# Reshaping a nanobody against a SnoaL-like protein

The starting design is a 125-residue nanobody that sets all three CDR loops against the helices and strands of its target, a SnoaL-like domain-containing protein from Pseudomonadota. Every structure and outcome here is computed, so anything said about binding is a prediction, not a measurement.

Target sequence: MKLAKKSDAEILSIADPIMDNLMDASTAIDYERHVRDFTGRLKSVLSKERLEWICQDYQSTKGFFTKREFVAIFRRPESVAVVWKQGFSKQPGDFVAEMVLVQQDGKYLVDHVMIF

Starting nanobody: DVQLVESGGGLVNPGGSLRLSCAASGRPFSLRSFGWFRQAPGKEREFVVAINDEGETLDAVSLEGRFTISRDNAKNTVYLQINSLRPEDTAVYYCASSAWFELRYLRLRSLFSYWGQGTLVTVSS

This is the structural model for those sequences.
Amino acid sequence: MKLAKKSDAEILSIADPIMDNLMDASTAIDYERHVRDFTGRLKSVLSKERLEWICQDYQSTKGFFTKREFVAIFRRPESVAVVWKQGFSKQPGDFVAEMVLVQQDGKYLVDHVMIF
Amino acid sequence: DVQLVESGGGLVNPGGSLRLSCAASGRPFSLRSFGWFRQAPGKEREFVVAINDEGETLDAVSLEGRFTISRDNAKNTVYLQINSLRPEDTAVYYCASSAWFELRYLRLRSLFSYWGQGTLVTVSS
Repeated sequence: MKLAKKSDAEILSIADPIMDNLMDASTAIDYERHVRDFTGRLKSVLSKERLEWICQDYQSTKGFFTKREFVAIFRRPESVAVVWKQGFSKQPGDFVAEMVLVQQDGKYLVDHVMIF
Repeated sequence: DVQLVESGGGLVNPGGSLRLSCAASGRPFSLRSFGWFRQAPGKEREFVVAINDEGETLDAVSLEGRFTISRDNAKNTVYLQINSLRPEDTAVYYCASSAWFELRYLRLRSLFSYWGQGTLVTVSS
């Protein structure tokens, strides 16, 4: 079944574990684990050096991830975008966590991810 | 940690030009994106220009291309060239640094984690 035809609960059952993994890997600054579920395209733009700098920056200024709360799913014919509200330990306020999932050869892969 | 120090501000006549400098220290310069923002008296801090780690640039359309950002990785310095200065350009100019690399997001003030103290540019007759 294509991602776009799945219920919100079904999409989240796929997206949340993927997001949990890449965020945990971000906390550990573990590049190989962080990009585990990335498309080739996304891996090509996010180098190990870029990831390390991004992680060092947010950890020093915003601290570590706290609660993540689901907001919305946006469906496209070949992908879904999932949006969460994300907190950080040292900085008040809510941040946007977004991820685009695609399906390739029976695998669910991340084609975009960002927190801002 | 990252420190940003602006210099080059001052009093200039309308129609003049000015080059601001931003000396960056701390974490690796070549991996950072930089932006210039400005704040006129009584107004919110607004985006002017940004440059990513690959040297690609983005400017505020309303400024009509009069503002150009550049970087010198060898000197750990970011520049802002301001041409055809107008009285409405009077503001405190802030250098800022972001860890994010995708140009289209670099107009967002919230993506800049480190900020300088600012340098005042005054345009008068």

Numbering runs sequentially along each chain, with no antibody scheme. CDR1 gathers around the target's Trp53, while Asp53 and Glu54 of CDR2 form salt bridges with the target's Arg50. CDR3 stretches from the target's helical Val45, Ile54 and Thr61 to its strand residues Met114 and Phe116. Each round makes substitutions in the template, the best design so far, and is judged against it.

## Round 1: W100Y

Trp100 in CDR3 rests on the target's Ile54 and Met114. Can tyrosine stand in?

The variant ranks worse, and the prediction cannot place it reliably. A smaller, more polar ring probably covers these two hydrophobic side chains less well.

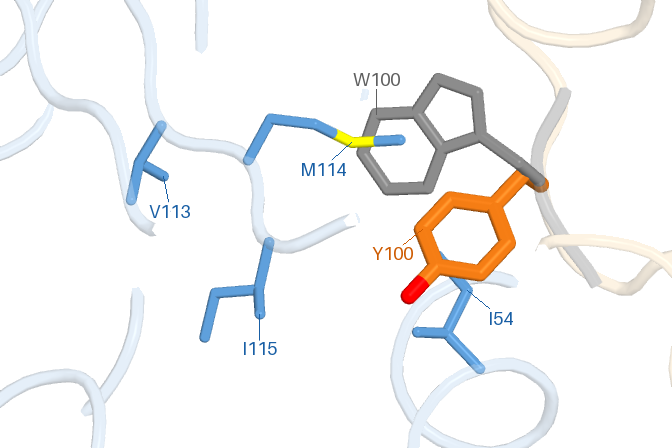
W100Y near the target's Ile54 and Met114, with the old side chain gray, the new one orange and target residues blue. Dashes in these pictures mark polar contacts in a single prediction; the description keeps to bonds found in a majority of the models.

## Round 2: P28A and L31R

In CDR1, Pro28 has no consistent contact, while Leu31 lies against the target's Glu49 and Trp53. What happens with alanine and arginine in their places?

The pair ranks better and becomes the template. Both new residues touch the target's Trp53. CDR3's contacts shift too: Ser110 gains a backbone hydrogen bond to the target's Lys62, while Ala99 leaves Ile54 and hydrogen bonds to Glu98 and Ser60 disappear. CDR1 may fit the indole ring more closely, but this round cannot divide the credit.

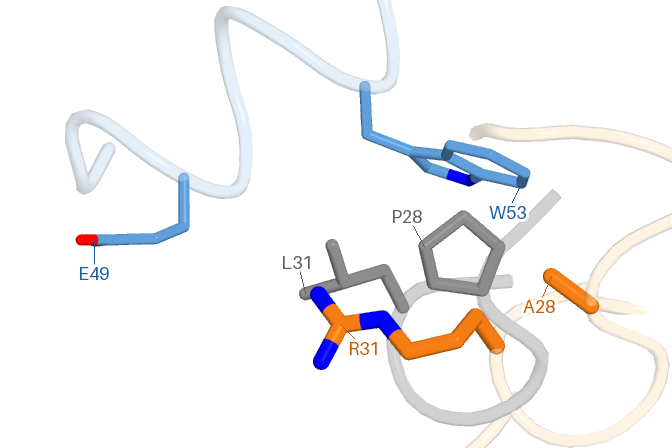
P28A and L31R beside the target's Glu49 and Trp53.

## Round 3: F101Y

Phe101 in CDR3 nestles among the target's Leu46, Arg50 and Ile54. What does an added hydroxyl do?

It ranks worse. Tyrosine touches the same residues, so the contacts offer no explanation, though a hydroxyl may be costly to bury in such greasy surroundings.

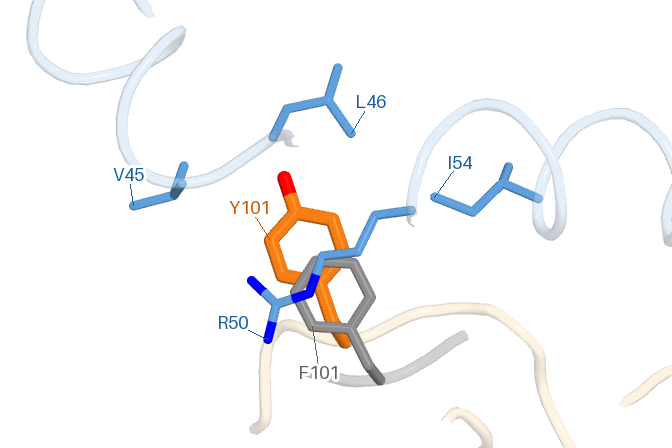
F101Y among the target's Val45, Leu46, Arg50 and Ile54.

## Round 4: R27H

Arg27 in CDR1 touched the target's Trp53 at the start but has no dependable contact in this template. Does histidine change anything?

The ranking is about the same, so arginine stays. Histidine finds no lasting partner either, suggesting that this side chain contributes little.

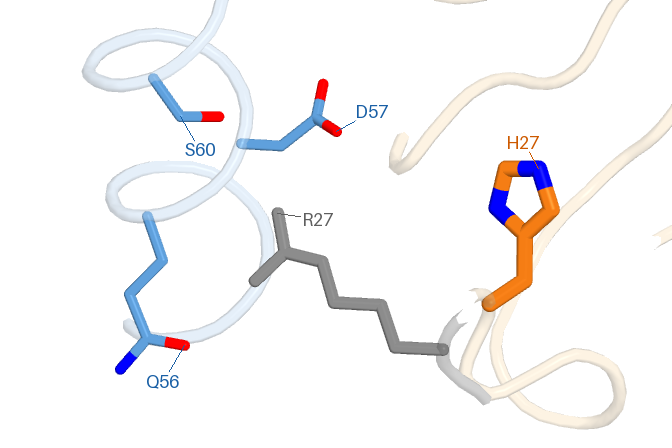
R27H with the target's Gln56, Asp57 and Ser60.

## Round 5: S113P

Ser113 in CDR3 hydrogen-bonds to the target's Asp57 and leans on Thr61. How does proline fare?

This design ranks worse. Proline still touches Thr61 but has no donor for Asp57, a likely cause of the drop. The binder's Ser110 also loses its bond to Lys62, although Tyr105 gains contact with the target's His112.

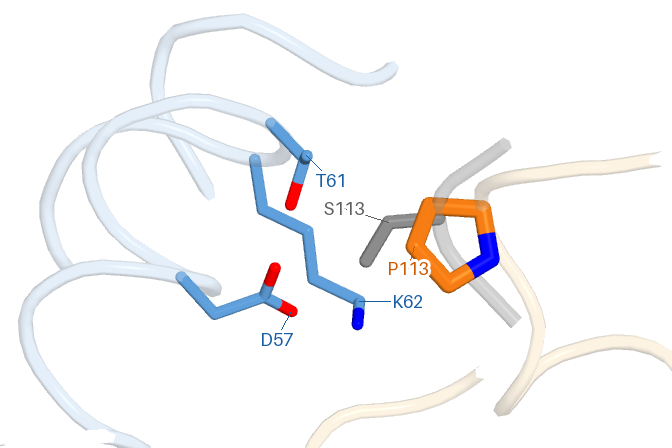
S113P beside the target's Asp57, Thr61 and Lys62.

## Round 6: S113N

What if the same serine, bonded to the target's Asp57 and touching Thr61, becomes asparagine?

Asparagine ranks better and joins the template. It keeps both contacts and adds a hydrogen bond to Thr61. Its amide reaches farther than a hydroxyl and has separate donor and acceptor groups, which seems to suit this polar stretch of helix.

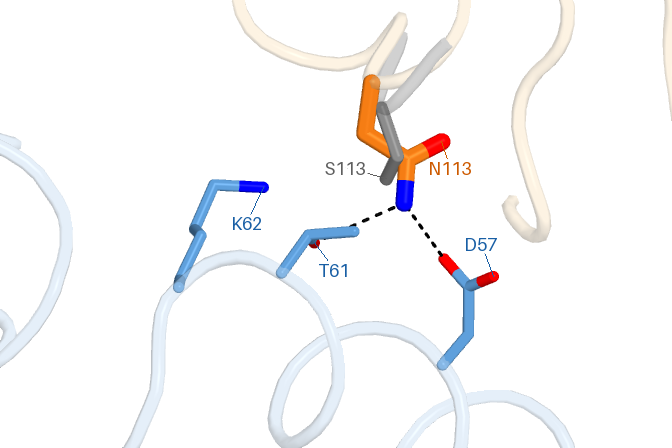
S113N beside the target's Asp57, Thr61 and Lys62.

## Round 7: R31K and D53N

The binder's Arg31 now lies on the target's Trp53 and hydrogen-bonds to it through the backbone, while the binder's Asp53 pairs with Arg50. Are lysine and asparagine adequate replacements?

Together they rank far worse, with no trustworthy binding mode. Lysine lacks arginine's flat guanidinium group, and neutral asparagine cannot form a salt bridge. Either loss, or both, could be responsible.

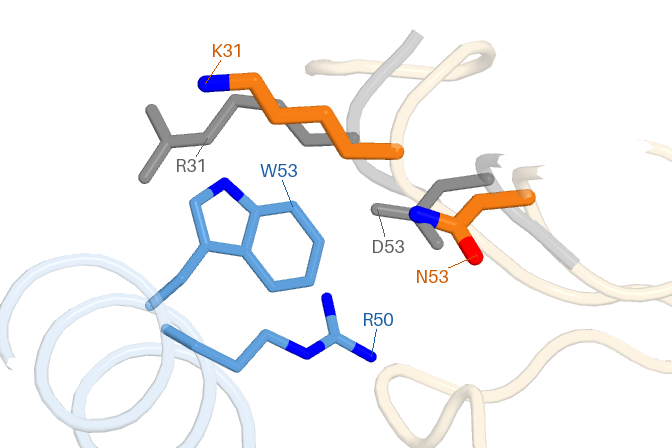
R31K and D53N with the target's Arg50 and Trp53.

## Round 8: N113V

The binder's Asn113 hydrogen-bonds to the target's Asp57 and Thr61. How does a compact hydrophobic residue compare?

Valine ranks far worse, and the prediction leaves its placement uncertain. Its side chain cannot make either bond, which probably leaves those polar groups poorly satisfied.

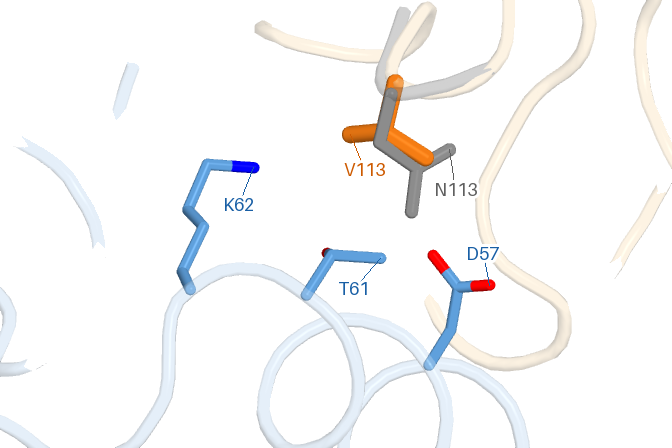
N113V laid onto the template's pose, with the target's Asp57, Thr61 and Lys62.

## Round 9: R31Y and N113L

Arg31 sits on the target's Trp53, and Asn113 bonds to its Asp57 and Thr61. What do tyrosine and leucine, respectively, make of these sites?

The combination ranks far worse and yields no reliable complex. Leucine is about asparagine's size but nonpolar, so it may share valine's problem. Tyrosine's part cannot be separated out.

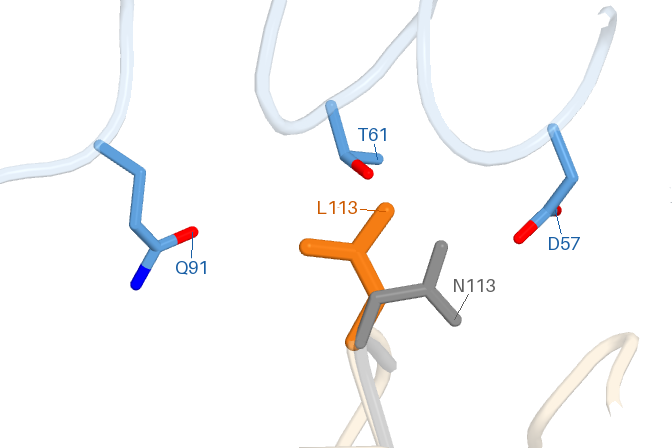
N113L laid onto the template's pose, with the target's Asp57, Thr61 and Gln91.

## Round 10: F101S

In this template, Phe101 contacts the target's Val45, Leu46, Arg50 and Ile54. Would a small polar residue serve?

Serine ranks far worse. It touches only Arg50, forming a hydrogen bond, and the backbones of the binder's Arg31 and Ala99 also bond to that arginine. Meanwhile the binder's Glu54 loses its salt bridge, Arg31 its bond to Trp53, and Trp100 its contact with Met114. The new bonds apparently cannot repay the loss of a well-buried ring.

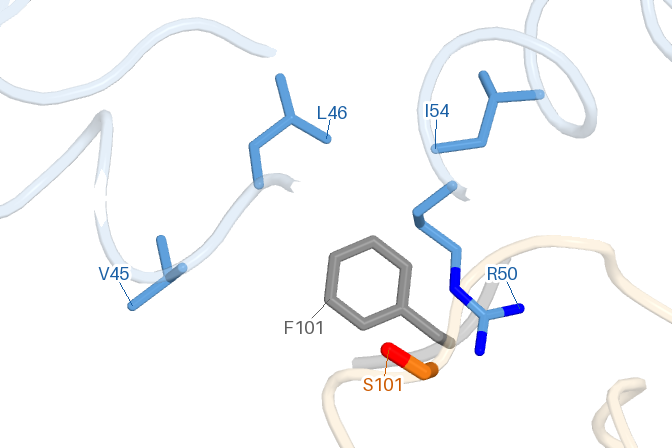
F101S among the target's Val45, Leu46, Arg50 and Ile54.

## Round 11: Y105S

Tyr105 in CDR3 lies against the target's Met114. What follows from trimming it to serine?

The design ranks far worse, and no convincing docked arrangement emerges. The ring may matter more than its lone partner suggests, perhaps covering the methionine while supporting the loop's shape.

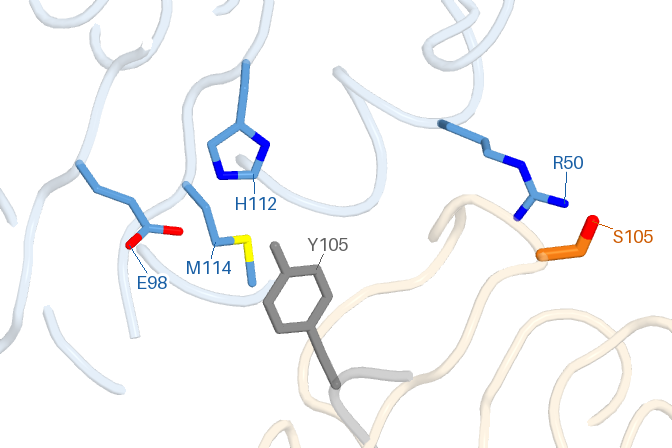
Y105S laid onto the template's pose, with the target's Arg50, Glu98, His112 and Met114.

## Round 12: R32W

Arg32 in CDR1 touches the target's Trp53 and forms a salt bridge with Asp57. How does tryptophan do here?

It ranks better and is carried forward. Trp32 gives up the salt bridge but presses against both residues. In CDR3, Ala99 gains packing against the target's Ile54, Ser110 against Phe95, and Asn113 against Asp57. A broad, rigid ring plausibly seats both loops more snugly than a flexible charged chain.

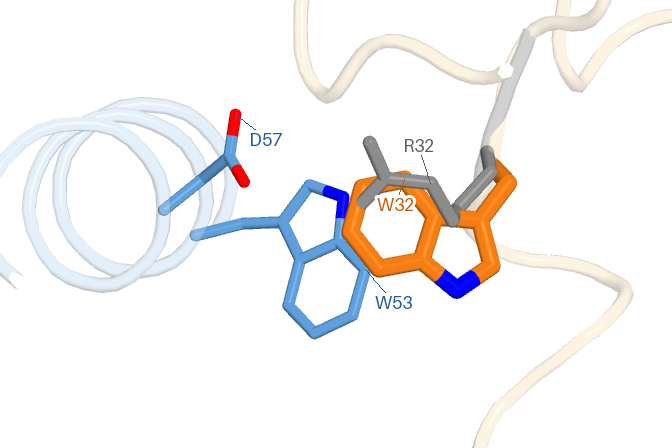
R32W against the target's Trp53 and Asp57.

## Round 13: Y105R

Tyr105 still rests on the target's Met114. Can a long, positively charged side chain take over?

Arginine ranks far worse, leaving the binder without a dependable placement. Since serine also fared poorly, length and hydrogen bonding seem unable to replace the aromatic ring.

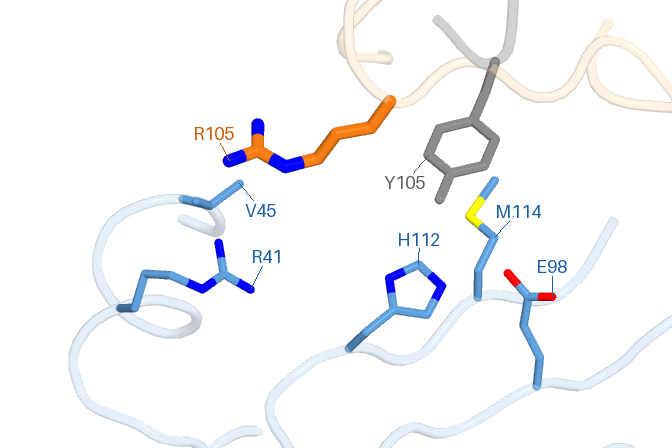
Y105R laid onto the template's pose, with the target's Arg41, Val45, Glu98, His112 and Met114.

## Round 14: A99I

Ala99 in CDR3 meets the target's Trp53, Ile54 and Asp57. What does a larger hydrophobic side chain bring?

Isoleucine ranks far worse, and the predicted docking becomes uncertain. A methyl group already reaches all three neighbors, so a branched chain likely crowds the helix.

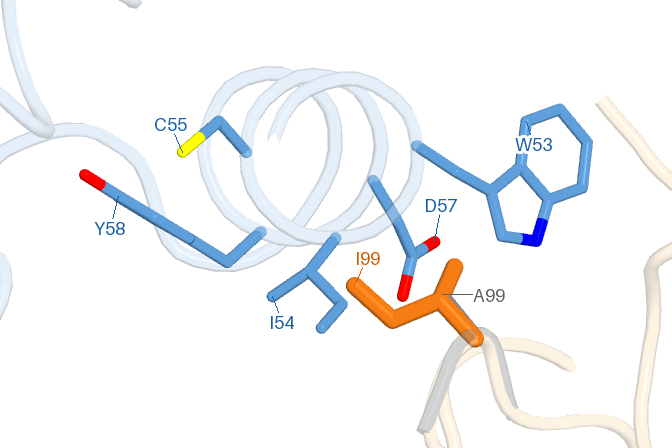
A99I laid onto the template's pose, with the target's Trp53, Ile54, Asp57 and Tyr58.

## Round 15: R31F

Besides its packing and backbone bond with the target's Trp53, Arg31 now hydrogen-bonds to the backbone of Glu49. How does phenylalanine compare?

It ranks far worse. The ring still touches Trp53, and Tyr105 picks up the target's His112, but both hydrogen bonds are gone. Packing alone appears to do only part of arginine's job.

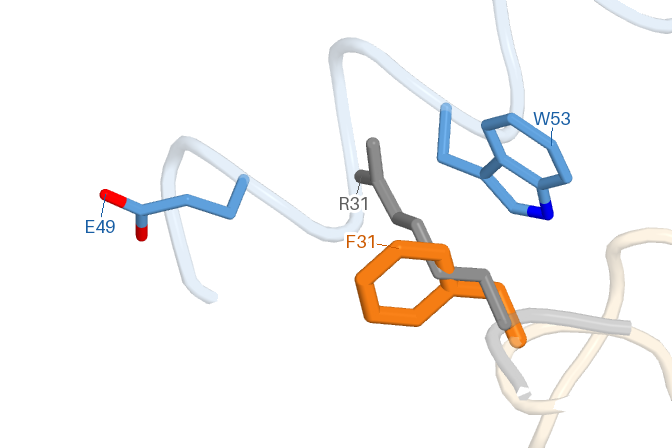
R31F beside the target's Glu49 and Trp53.

## Round 16: A28P

Ala28 touches the target's Trp53. What happens when the original proline returns?

The reversion ranks worse. Proline also reaches Trp53, and the binder's Arg27 joins it, so lost contacts do not explain the result. Proline's constrained backbone may suit CDR1 less well; either way, alanine makes a contribution of its own in this template.

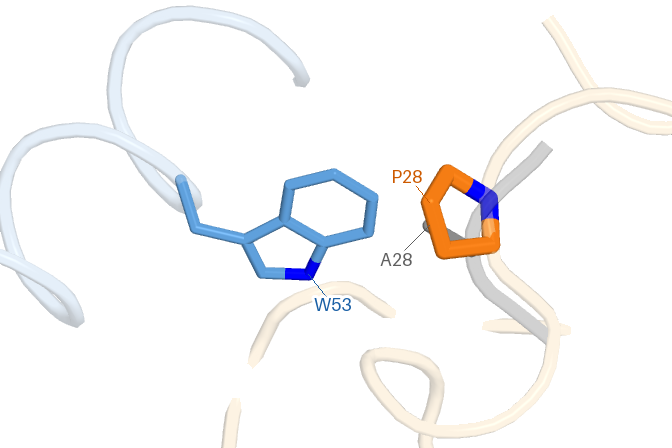
A28P beside the target's Trp53.

## Round 17: R31W

Arg31 hydrogen-bonds to the target's Glu49 and Trp53 and packs against the latter. What about tryptophan in its place?

This variant ranks far worse. The indole spreads across Glu49, Arg50 and Trp53, and Tyr105 again reaches the target's His112, but neither hydrogen bond survives. As with phenylalanine, aromatic surface seems a poor trade for those bonds.

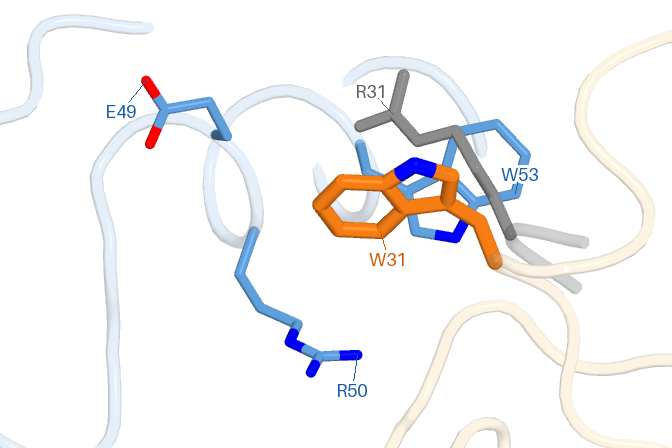
R31W with the target's Glu49, Arg50 and Trp53.

## Round 18: R31A and F101K

Arg31 engages the target's Glu49 and Trp53, while Phe101 sits among its Val45, Leu46, Arg50 and Ile54. How do alanine and lysine, respectively, perform?

The pair ranks far worse, with no credible pose predicted. Alanine cannot match arginine's reach, and lysine brings positive charge to a hydrophobic patch beside Arg50. Both are plausible causes.

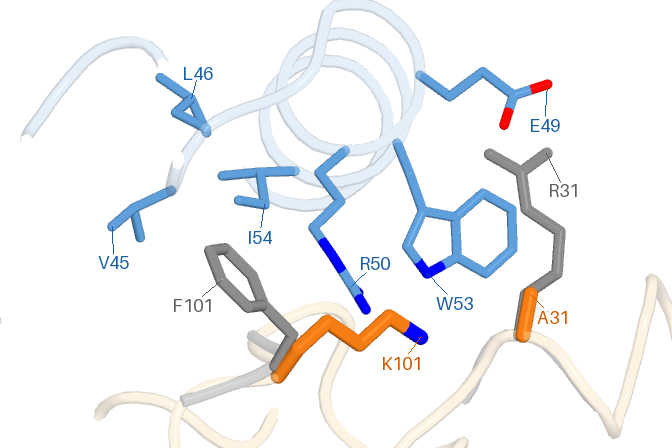
R31A and F101K laid onto the template's pose, with the target's Val45, Leu46, Glu49, Arg50, Trp53 and Ile54.

## The resulting design

The best design is the template from round 12, carrying P28A, L31R, R32W and S113N. It ranks far better than the start, and its interface is predicted with confidence.

Final nanobody: DVQLVESGGGLVNPGGSLRLSCAASGRAFSRWSFGWFRQAPGKEREFVVAINDEGETLDAVSLEGRFTISRDNAKNTVYLQINSLRPEDTAVYYCASSAWFELRYLRLRSLFNYWGQGTLVTVSS

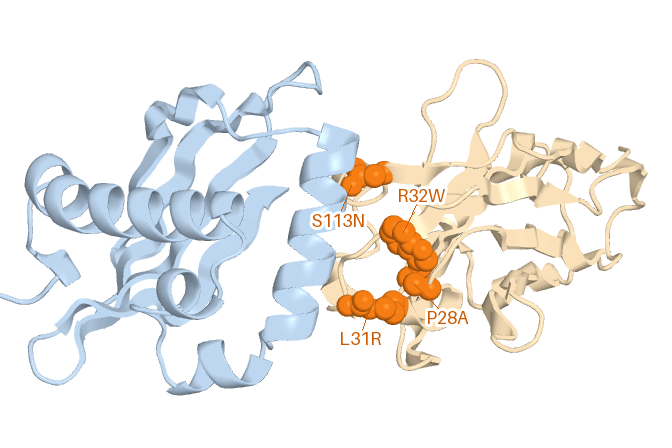
The final complex, with the target pale blue, the binder pale orange and side chains that differ from the start shown as orange spheres.

## What this target wants

The predictions favor surrounding the target's Trp53 with three different CDR1 side chains: alanine at 28, tryptophan at 32, and arginine at 31, which also bonds to the Glu49 backbone. Position 27 appears less important.

In CDR3, they favor a small residue at 99 and aromatics at the next two positions: Trp100 across the target's Ile54 and Met114, and Phe101 against Val45, Leu46, Arg50 and Ile54. Tyr105 is preferred on Met114. Position 113 does best with a polar amide, and in the final model Asn113 hydrogen-bonds to the target's Asp57, Thr61 and Lys62.

The binder's Asp53 and Glu54 pair with the target's Arg50, and its Leu108 and Leu111 cover Phe116, though none was tested alone.

The predictions argue against proline at 28, aromatics at 31, bulk at 99, a smaller ring at 100, polar groups at 101, losing the ring at 105 and nonpolar side chains at 113.